# Side-chain substitutions in a nanobody against a SnoaL-like domain

The starting design is a 125-residue nanobody directed at a SnoaL-like domain protein from Actinomycetes. All structures are computational predictions, and all effects are calculated at the modelled interface, not measured.

Target: MEDRNSVVEMYFRAWGERDSSLLRGILHPDVDVVGPLGVIRGSDEYVQALGHISSITRKIDVIKRWNDGGDVLTWFDLYHTYGDEGSPVANWVHVENGLINRVRITFDAHAVFGKE

Starting nanobody: QVQLVESGGGSVQAGGSLRLSCAASGNISSLYFMGWFRQGPGKEREGVASILPRRGLPYYTDSVKGRFTISQDNAKNTIYLQMNSLKPEDTAMYFCAGMPRLRWLPLKPENYAYWGRGTQVTVSS

Modelled complex:
Amino acid sequence: MEDRNSVVEMYFRAWGERDSSLLRGILHPDVDVVGPLGVIRGSDEYVQALGHISSITRKIDVIKRWNDGGDVLTWFDLYHTYGDEGSPVANWVHVENGLINRVRITFDAHAVFGKE
Amino acid sequence: QVQLVESGGGSVQAGGSLRLSCAASGNISSLYFMGWFRQGPGKEREGVASILPRRGLPYYTDSVKGRFTISQDNAKNTIYLQMNSLKPEDTAMYFCAGMPRLRWLPLKPENYAYWGRGTQVTVSS
Repeated sequence: MEDRNSVVEMYFRAWGERDSSLLRGILHPDVDVVGPLGVIRGSDEYVQALGHISSITRKIDVIKRWNDGGDVLTWFDLYHTYGDEGSPVANWVHVENGLINRVRITFDAHAVFGKE
Repeated sequence: QVQLVESGGGSVQAGGSLRLSCAASGNISSLYFMGWFRQGPGKEREGVASILPRRGLPYYTDSVKGRFTISQDNAKNTIYLQMNSLKPEDTAMYFCAGMPRLRWLPLKPENYAYWGRGTQVTVSS
């Protein structure tokens, strides 16, 4: 219990503080990531990908979190550096042996990256 | 269909500057990113810089940060690459590319579907 919540808290801290070293330390080398921006295989690529998202992240406002075994779902509002309104995001990670090995994320990619 | 046309390549001595232009036409509203890629002799094509035109959000590969600046003129549907402090290692064919489906990694060539023919940049010592 403590380890799963600690890992997920570190994941969002790494995102918000743009700490790629912390992020790499909690990702399984073969982490599998799926979302509206496509598929990432492996921690090296995911650290790079989340680094790009972190560079436009002004604030992460966690609304609610659910836990079921090794799975953690976090609903949060993502505030990007070029806007005032938050974008709702659902982020589902699987934690095993203290490492995140699977990420499923959903959000309206057009609302964040597309036209107004 | 999107057409991309690069210009501004040429030869310059190390330490010099060049500005590349890429004019886009066709269904350009379908693009999420536009970017610059390069392929040096005997090397794989690599991302240099990309921009999310509607947000003005740039991304750079580490080797060009602080030296290259990507910019845009949306009225002309054109992106630019200002290349300062050029090094012989920057010698490559430079390509403009467009990404019609948003993907995680804005500097990965495999995420881009539309490509220009390229413009040669040669930096001599």

Residues are numbered sequentially along each chain, not by an antibody scheme.

The nanobody sits on the target through two loops. In CDR3, Trp104 lies among target Leu37, Gly38, Ile40, Ala49, Ile53 and Ile105, with Leu102, Leu105 and Pro106 making contacts around it. In CDR2, Leu52, Arg54, Arg55, Leu57 and Tyr59 span target His52, Ile56, Tyr82 and the C-terminal stretch from Phe113 to Lys115.

Each mutant is compared with the baseline, the best design up to that point.

## 1. W104V

W104V in CDR3 decreases predicted affinity. The tryptophan fills a largely hydrophobic pocket and hydrogen-bonds to the backbone of target Leu37 and Gly38. Valine is probably too small to replace it, although the mutant's pose is too uncertain to show this.

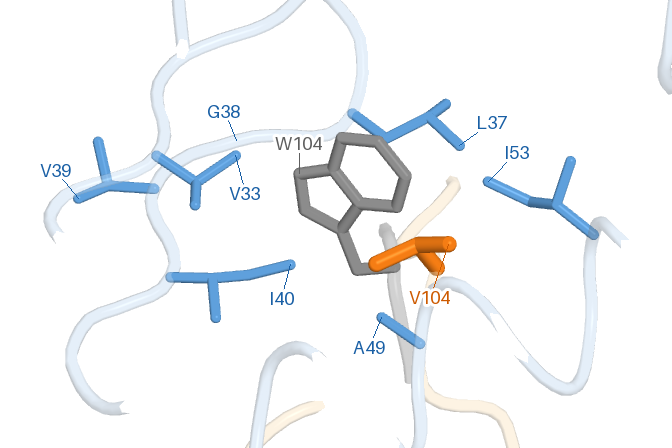
W104V beside target Leu37, Gly38, Ile40 and Ile53, with the old side chain gray, the new one orange and target residues blue. Here and below, any dashes link polar atoms that lie close in one sampled model; the discussion ignores those that don't recur across predictions.

## 2. R55I

With R55I in CDR2, predicted affinity is essentially unchanged. The arginine rests against target Tyr82 and hydrogen-bonds to the Gly114 backbone. Isoleucine has no side-chain donor, but the mutant cannot be placed reliably, so whether anything compensates is unclear.

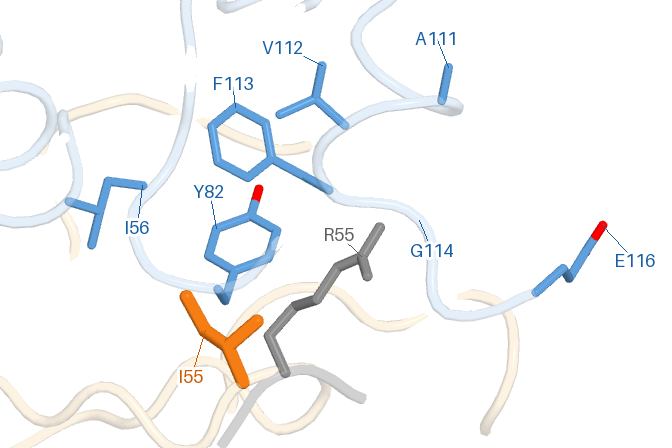
R55I with target Tyr82, Phe113 and Gly114.

## 3. Y59W

Predicted affinity increases with Y59W in CDR2. Tyrosine only lies against target His52, whereas tryptophan also hydrogen-bonds to it and reaches Ile56. The larger ring, with its NH donor, appears to suit this partly polar helix face. This mutant becomes the baseline.

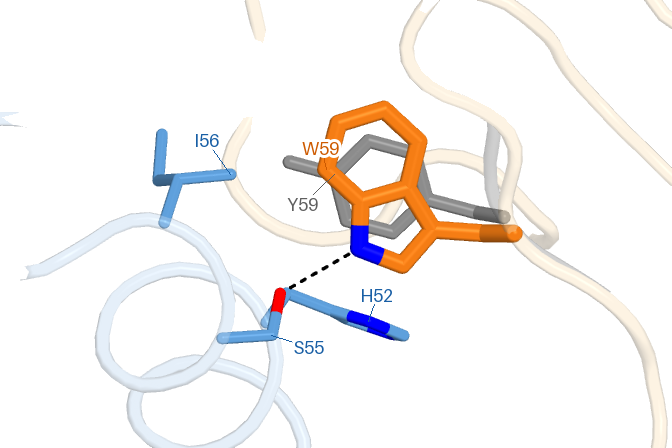
Y59W with target His52, Ser55 and Ile56.

## 4. R103Y

R103Y in CDR3 leaves predicted affinity about level and is not retained. Arginine only grazes target Leu37 and Gly38, while tyrosine hydrogen-bonds to the Val39 backbone. Binder Arg54 meanwhile loses its bond to the target Lys115 backbone, so gain and loss may cancel.

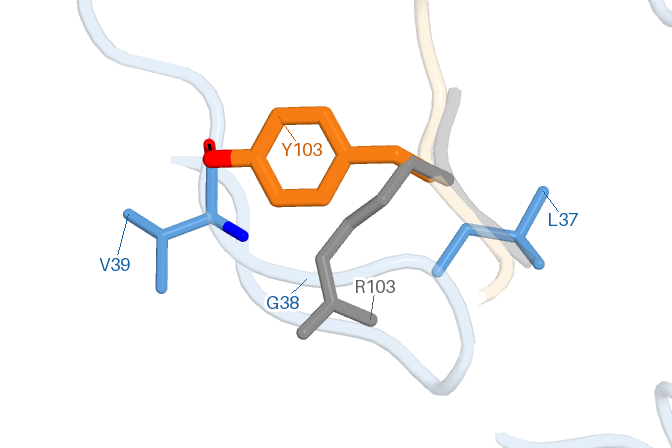
R103Y with target Leu37, Gly38 and Val39.

## 5. R54D and R55L

Together, R54D and R55L in CDR2 decrease predicted affinity sharply. In the baseline, Arg54 runs along target Gly114, Lys115 and Glu116, bonding to the backbone of the first two, and Arg55 touches Tyr82. An aspartate near Glu116 could be repelled, but no dependable pose emerges and the two effects cannot be separated.

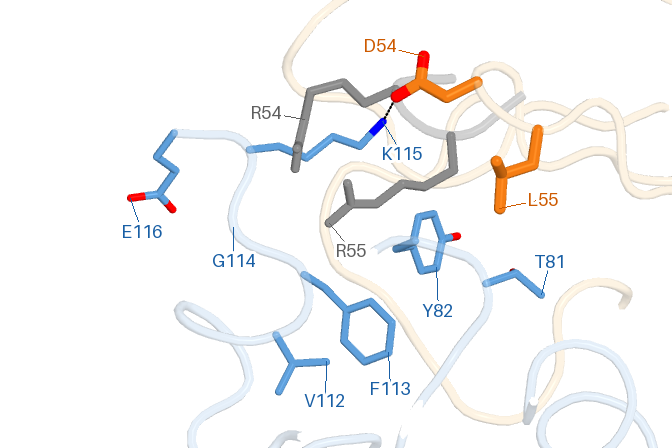
R54D and R55L with target Tyr82, Gly114, Lys115 and Glu116.

## 6. R54G and R55I

The pair R54G and R55I decreases predicted affinity. Both arginine side chains are again removed, and the placement is again uncertain. Since R55I alone was neutral in the starting design, the cost may come from a more flexible loop with Gly54, or from the combination.

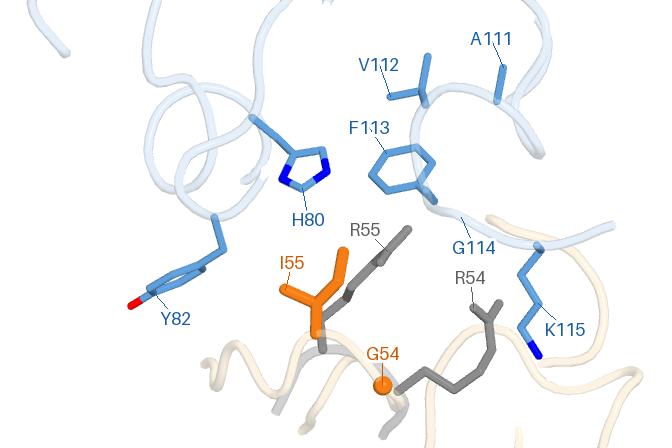
R54G and R55I with target Tyr82, Gly114 and Lys115.

## 7. L57A and L102P

A large increase in predicted affinity follows L57A in CDR2 and L102P in CDR3, and both enter the baseline. The substituted positions keep their target partners: Tyr82 for Ala57, and Leu37 and Phe113 for Pro102.

The contacts change around them. Binder Phe33 gains target Phe113, binder Leu52 gains Tyr82, and Arg55 bonds to the Gly114 backbone. Binder Tyr32 loses its contact with target Lys115, and Arg54 its hydrogen bond there. A smaller residue at 57 and a stiffer CDR3 may let the loops settle differently, but this mutant cannot apportion the gain.

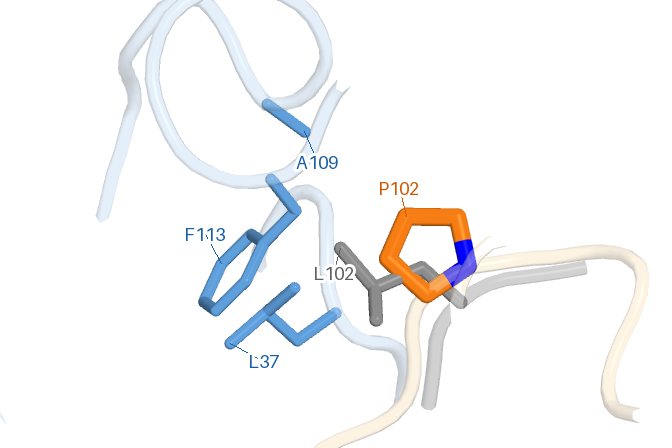
L102P with target Leu37, Ala109 and Phe113.

## 8. W104S

W104S causes a steep decrease in predicted affinity. Serine keeps the main-chain hydrogen bond and contact with target Leu37, but gives up the Gly38 bond and the packing against Val33, Ile40, Tyr46, Ala49, Ile53 and Ile105. As with valine, the likely cause is an unfilled pocket.

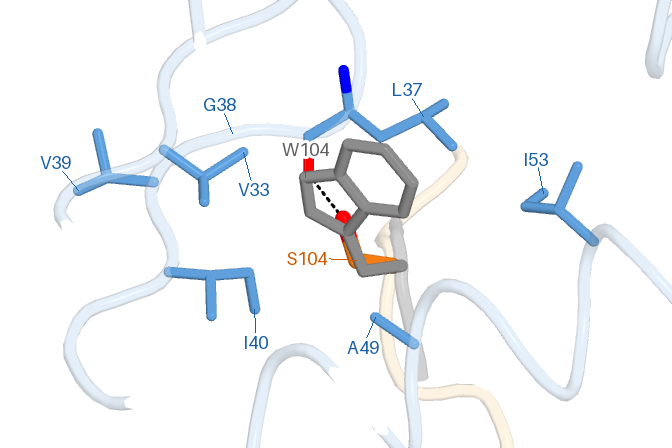
W104S with target Val33, Leu37, Ile40, Ala49 and Ile53.

## 9. P102L

The reversion P102L decreases predicted affinity. Either residue contacts target Leu37 and Phe113, but with leucine, binder Tyr32 loses a hydrogen bond to target His110. Proline therefore contributes in its own right, perhaps by constraining the loop, and it stays.

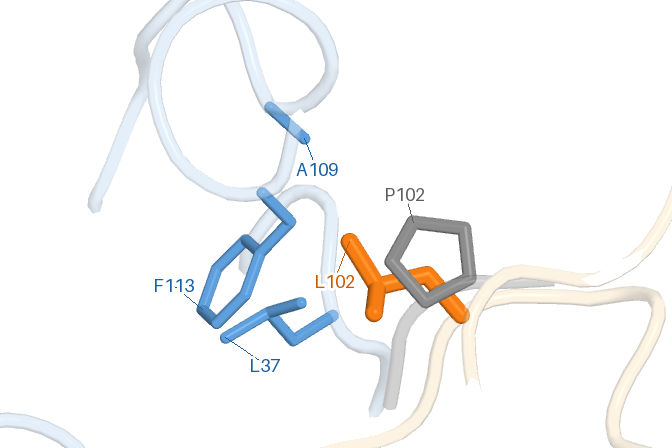
P102L with target Leu37, Ala109 and Phe113.

## 10. L52Y

Predicted affinity decreases when CDR2 carries L52Y. Tyrosine keeps target Phe113 but trades Tyr82 for Ile56. Binder Arg55 and Trp59 lose their bonds to the backbone of target Gly114 and His52, respectively, suggesting that the bulkier ring displaces the loop.

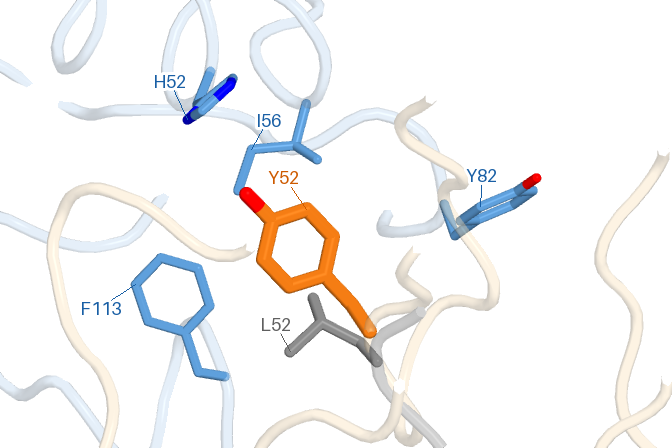
L52Y with target His52, Ile56, Tyr82 and Phe113.

## 11. L105H

L105H in CDR3 also brings a decrease in predicted affinity. Histidine retains the leucine's contacts with target Glu45, Gln48 and Ala49 and adds His52. Despite touching more of the helix, the polar ring probably fits the surface around Ala49 less well than an aliphatic chain.

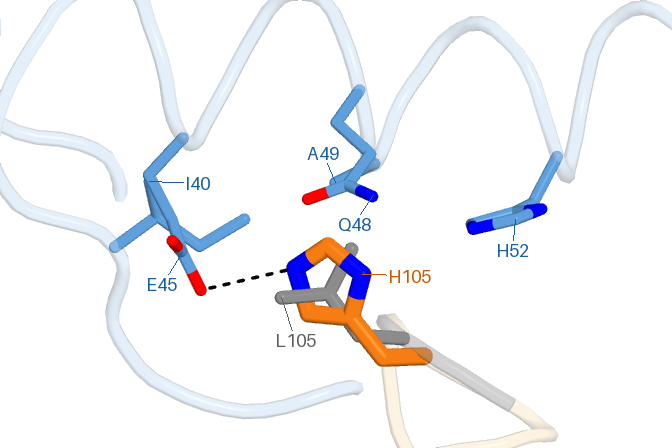
L105H with target Glu45, Gln48, Ala49 and His52.

## 12. I28V

I28V in CDR1 has no appreciable effect on predicted affinity, and the baseline stands. Ile28 makes a backbone hydrogen bond to target Lys115, whereas valine has no persistent contact. Binder Trp59 gains a bond to target His52, which may offset the loss.

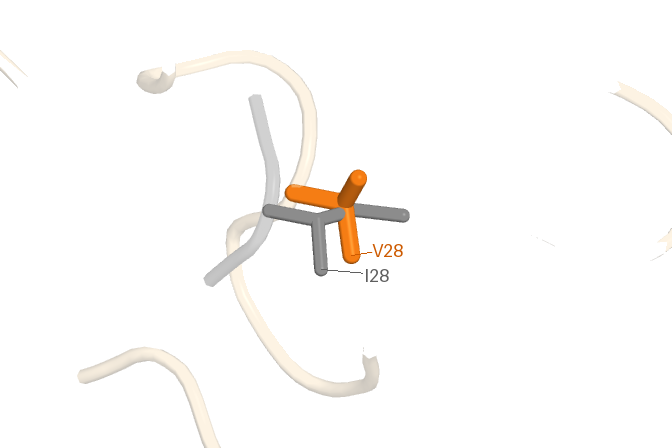
I28V, with no target residue near enough to be drawn.

## 13. L52I and R54A

Combining L52I and R54A in CDR2 increases predicted affinity, and both are carried forward. Ile52 keeps target Phe113 but leaves Tyr82, while Ala54 touches Gly114 as well as the arginine's partner, Lys115. Binder Tyr32 and Pro102 lose target Gly114 and Phe113, respectively.

These contacts do not clearly explain the gain. Removing a positive charge beside target Lys115 may help, but neither substitution is tested alone.

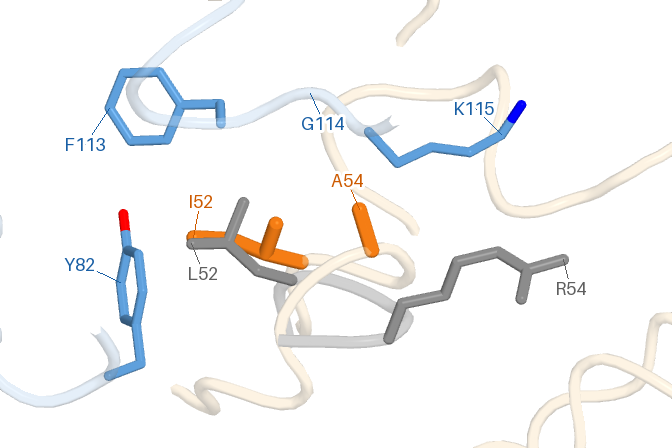
L52I and R54A with target Tyr82, Phe113, Gly114 and Lys115.

## 14. Y32V and F33W

Predicted affinity decreases markedly with Y32V and F33W in CDR1. Both positions still touch target Phe113, but Val32 loses Ala109 and Trp33 extends to His52. Binder Trp59 loses its hydrogen bonds to target His52 and Ser55, though it gains packing against Ser55, and Ala54 leaves Gly114. Lost aromatic surface at 32 or crowding at 33 could be responsible.

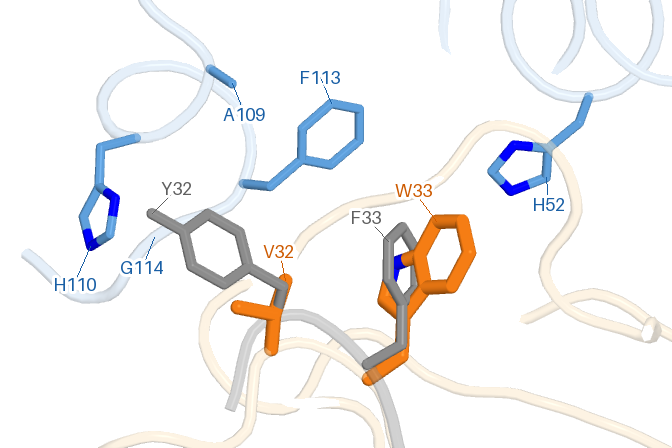
Y32V and F33W with target His52, Ala109, His110 and Phe113.

## 15. R55F and L107Q

R55F in CDR2, paired with L107Q in CDR3, produces a large decrease in predicted affinity. Arg55 now bonds to the backbone of target Ala111, Val112 and Gly114. Phenylalanine cannot do this, and instead packs against His80, Tyr82, Val112 and Phe113.

Leu107 only brushes target His52, while glutamine hydrogen-bonds to both Gln48 and His52. Binder Trp59, however, loses its bonds to target His52 and Ser55 and its contact with Ile56. Either substitution could carry the penalty.

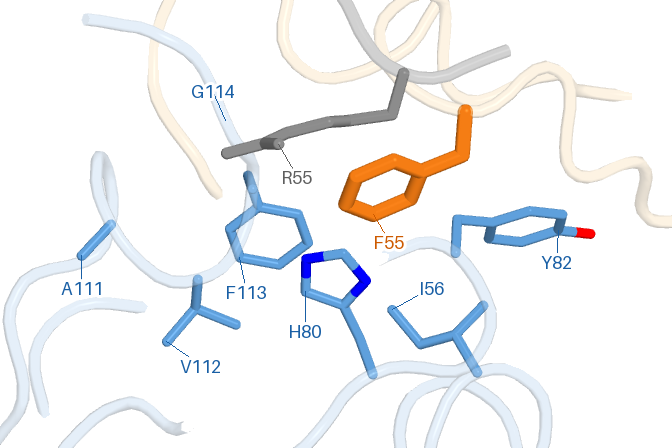
R55F with target His80, Tyr82, Ala111, Val112, Phe113 and Gly114.

## 16. L107I

On its own, L107I decreases predicted affinity substantially. The faint contact with target His52 disappears, binder Phe33 gains that residue, and Trp59 suffers the same losses as in the previous mutant. Such a small direct change explains little. Leucine may support the shape of CDR3, so position 107 could also account for the preceding result.

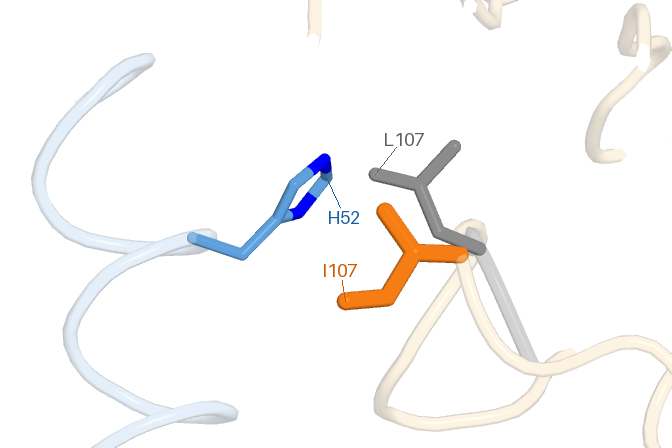
L107I with target His52.

## 17. I28T

I28T increases predicted affinity and is retained. Neither side chain has a lasting target contact in this background, so the effect is presumably indirect. Binder Tyr32, Phe33 and Trp59 gain target Gly114, His52 and Gly51, respectively. Trp59 again loses its bonds to His52 and Ser55 and its Ile56 contact, so those losses alone are unlikely to explain the earlier decreases.

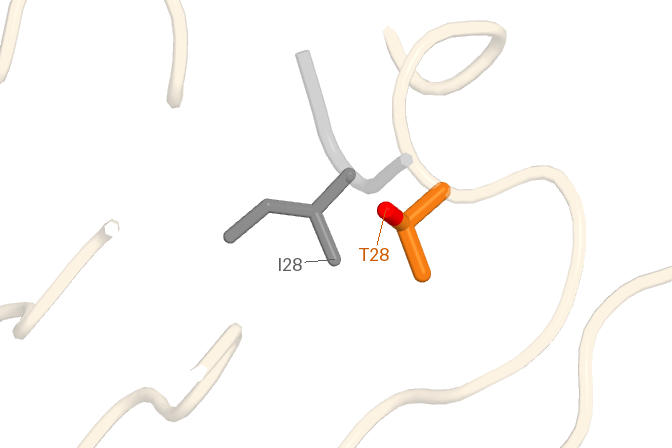
I28T, with no target residue within drawing distance.

## Final design

The best design is mutant 17, which carries I28T, L52I, R54A, L57A, Y59W and L102P. Its interface is modelled with confidence, and its predicted affinity is far above that of the start.

Final nanobody: QVQLVESGGGSVQAGGSLRLSCAASGNTSSLYFMGWFRQGPGKEREGVASIIPARGAPWYTDSVKGRFTISQDNAKNTIYLQMNSLKPEDTAMYFCAGMPRPRWLPLKPENYAYWGRGTQVTVSS

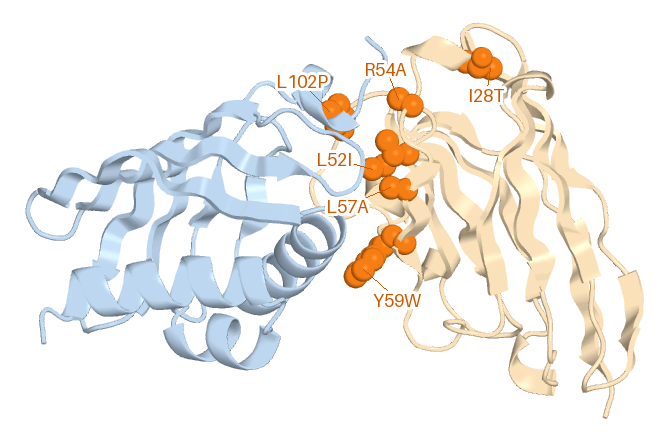
The final complex, with the target pale blue, the binder pale orange and side chains that differ from the start as orange spheres.

## What the target favors

The predictions favor a large aromatic anchor at binder position 104, where tryptophan fills the pocket between target Leu37, Ile40, Ala49 and Ile53. Along the adjoining helix, they prefer leucine at 105 and tryptophan at 59, while binder Pro106 covers target His52 and Lys108 forms a salt bridge with Glu45.

Target Phe113 is the other focus, surrounded by binder Tyr32, Phe33, Ile52 and Pro102. The models favor proline at 102 and an aliphatic residue at 52. Alanine is accommodated at 54 and 57, although each arrived with a second substitution. Arg55 supplies donors to the target's C-terminal backbone, but its necessity is unproven. Away from direct contact, leucine is favored at 107 and threonine at 28.

The predictions disfavor small residues at 104, tyrosine at 52, histidine at 105 and isoleucine at 107. They also disfavor the pairs Asp54/Leu55, Gly54/Ile55, Val32/Trp33 and Phe55/Gln107. On this surface, an added contact does not reliably increase predicted affinity, so each substitution is best judged together with its effect on neighboring residues.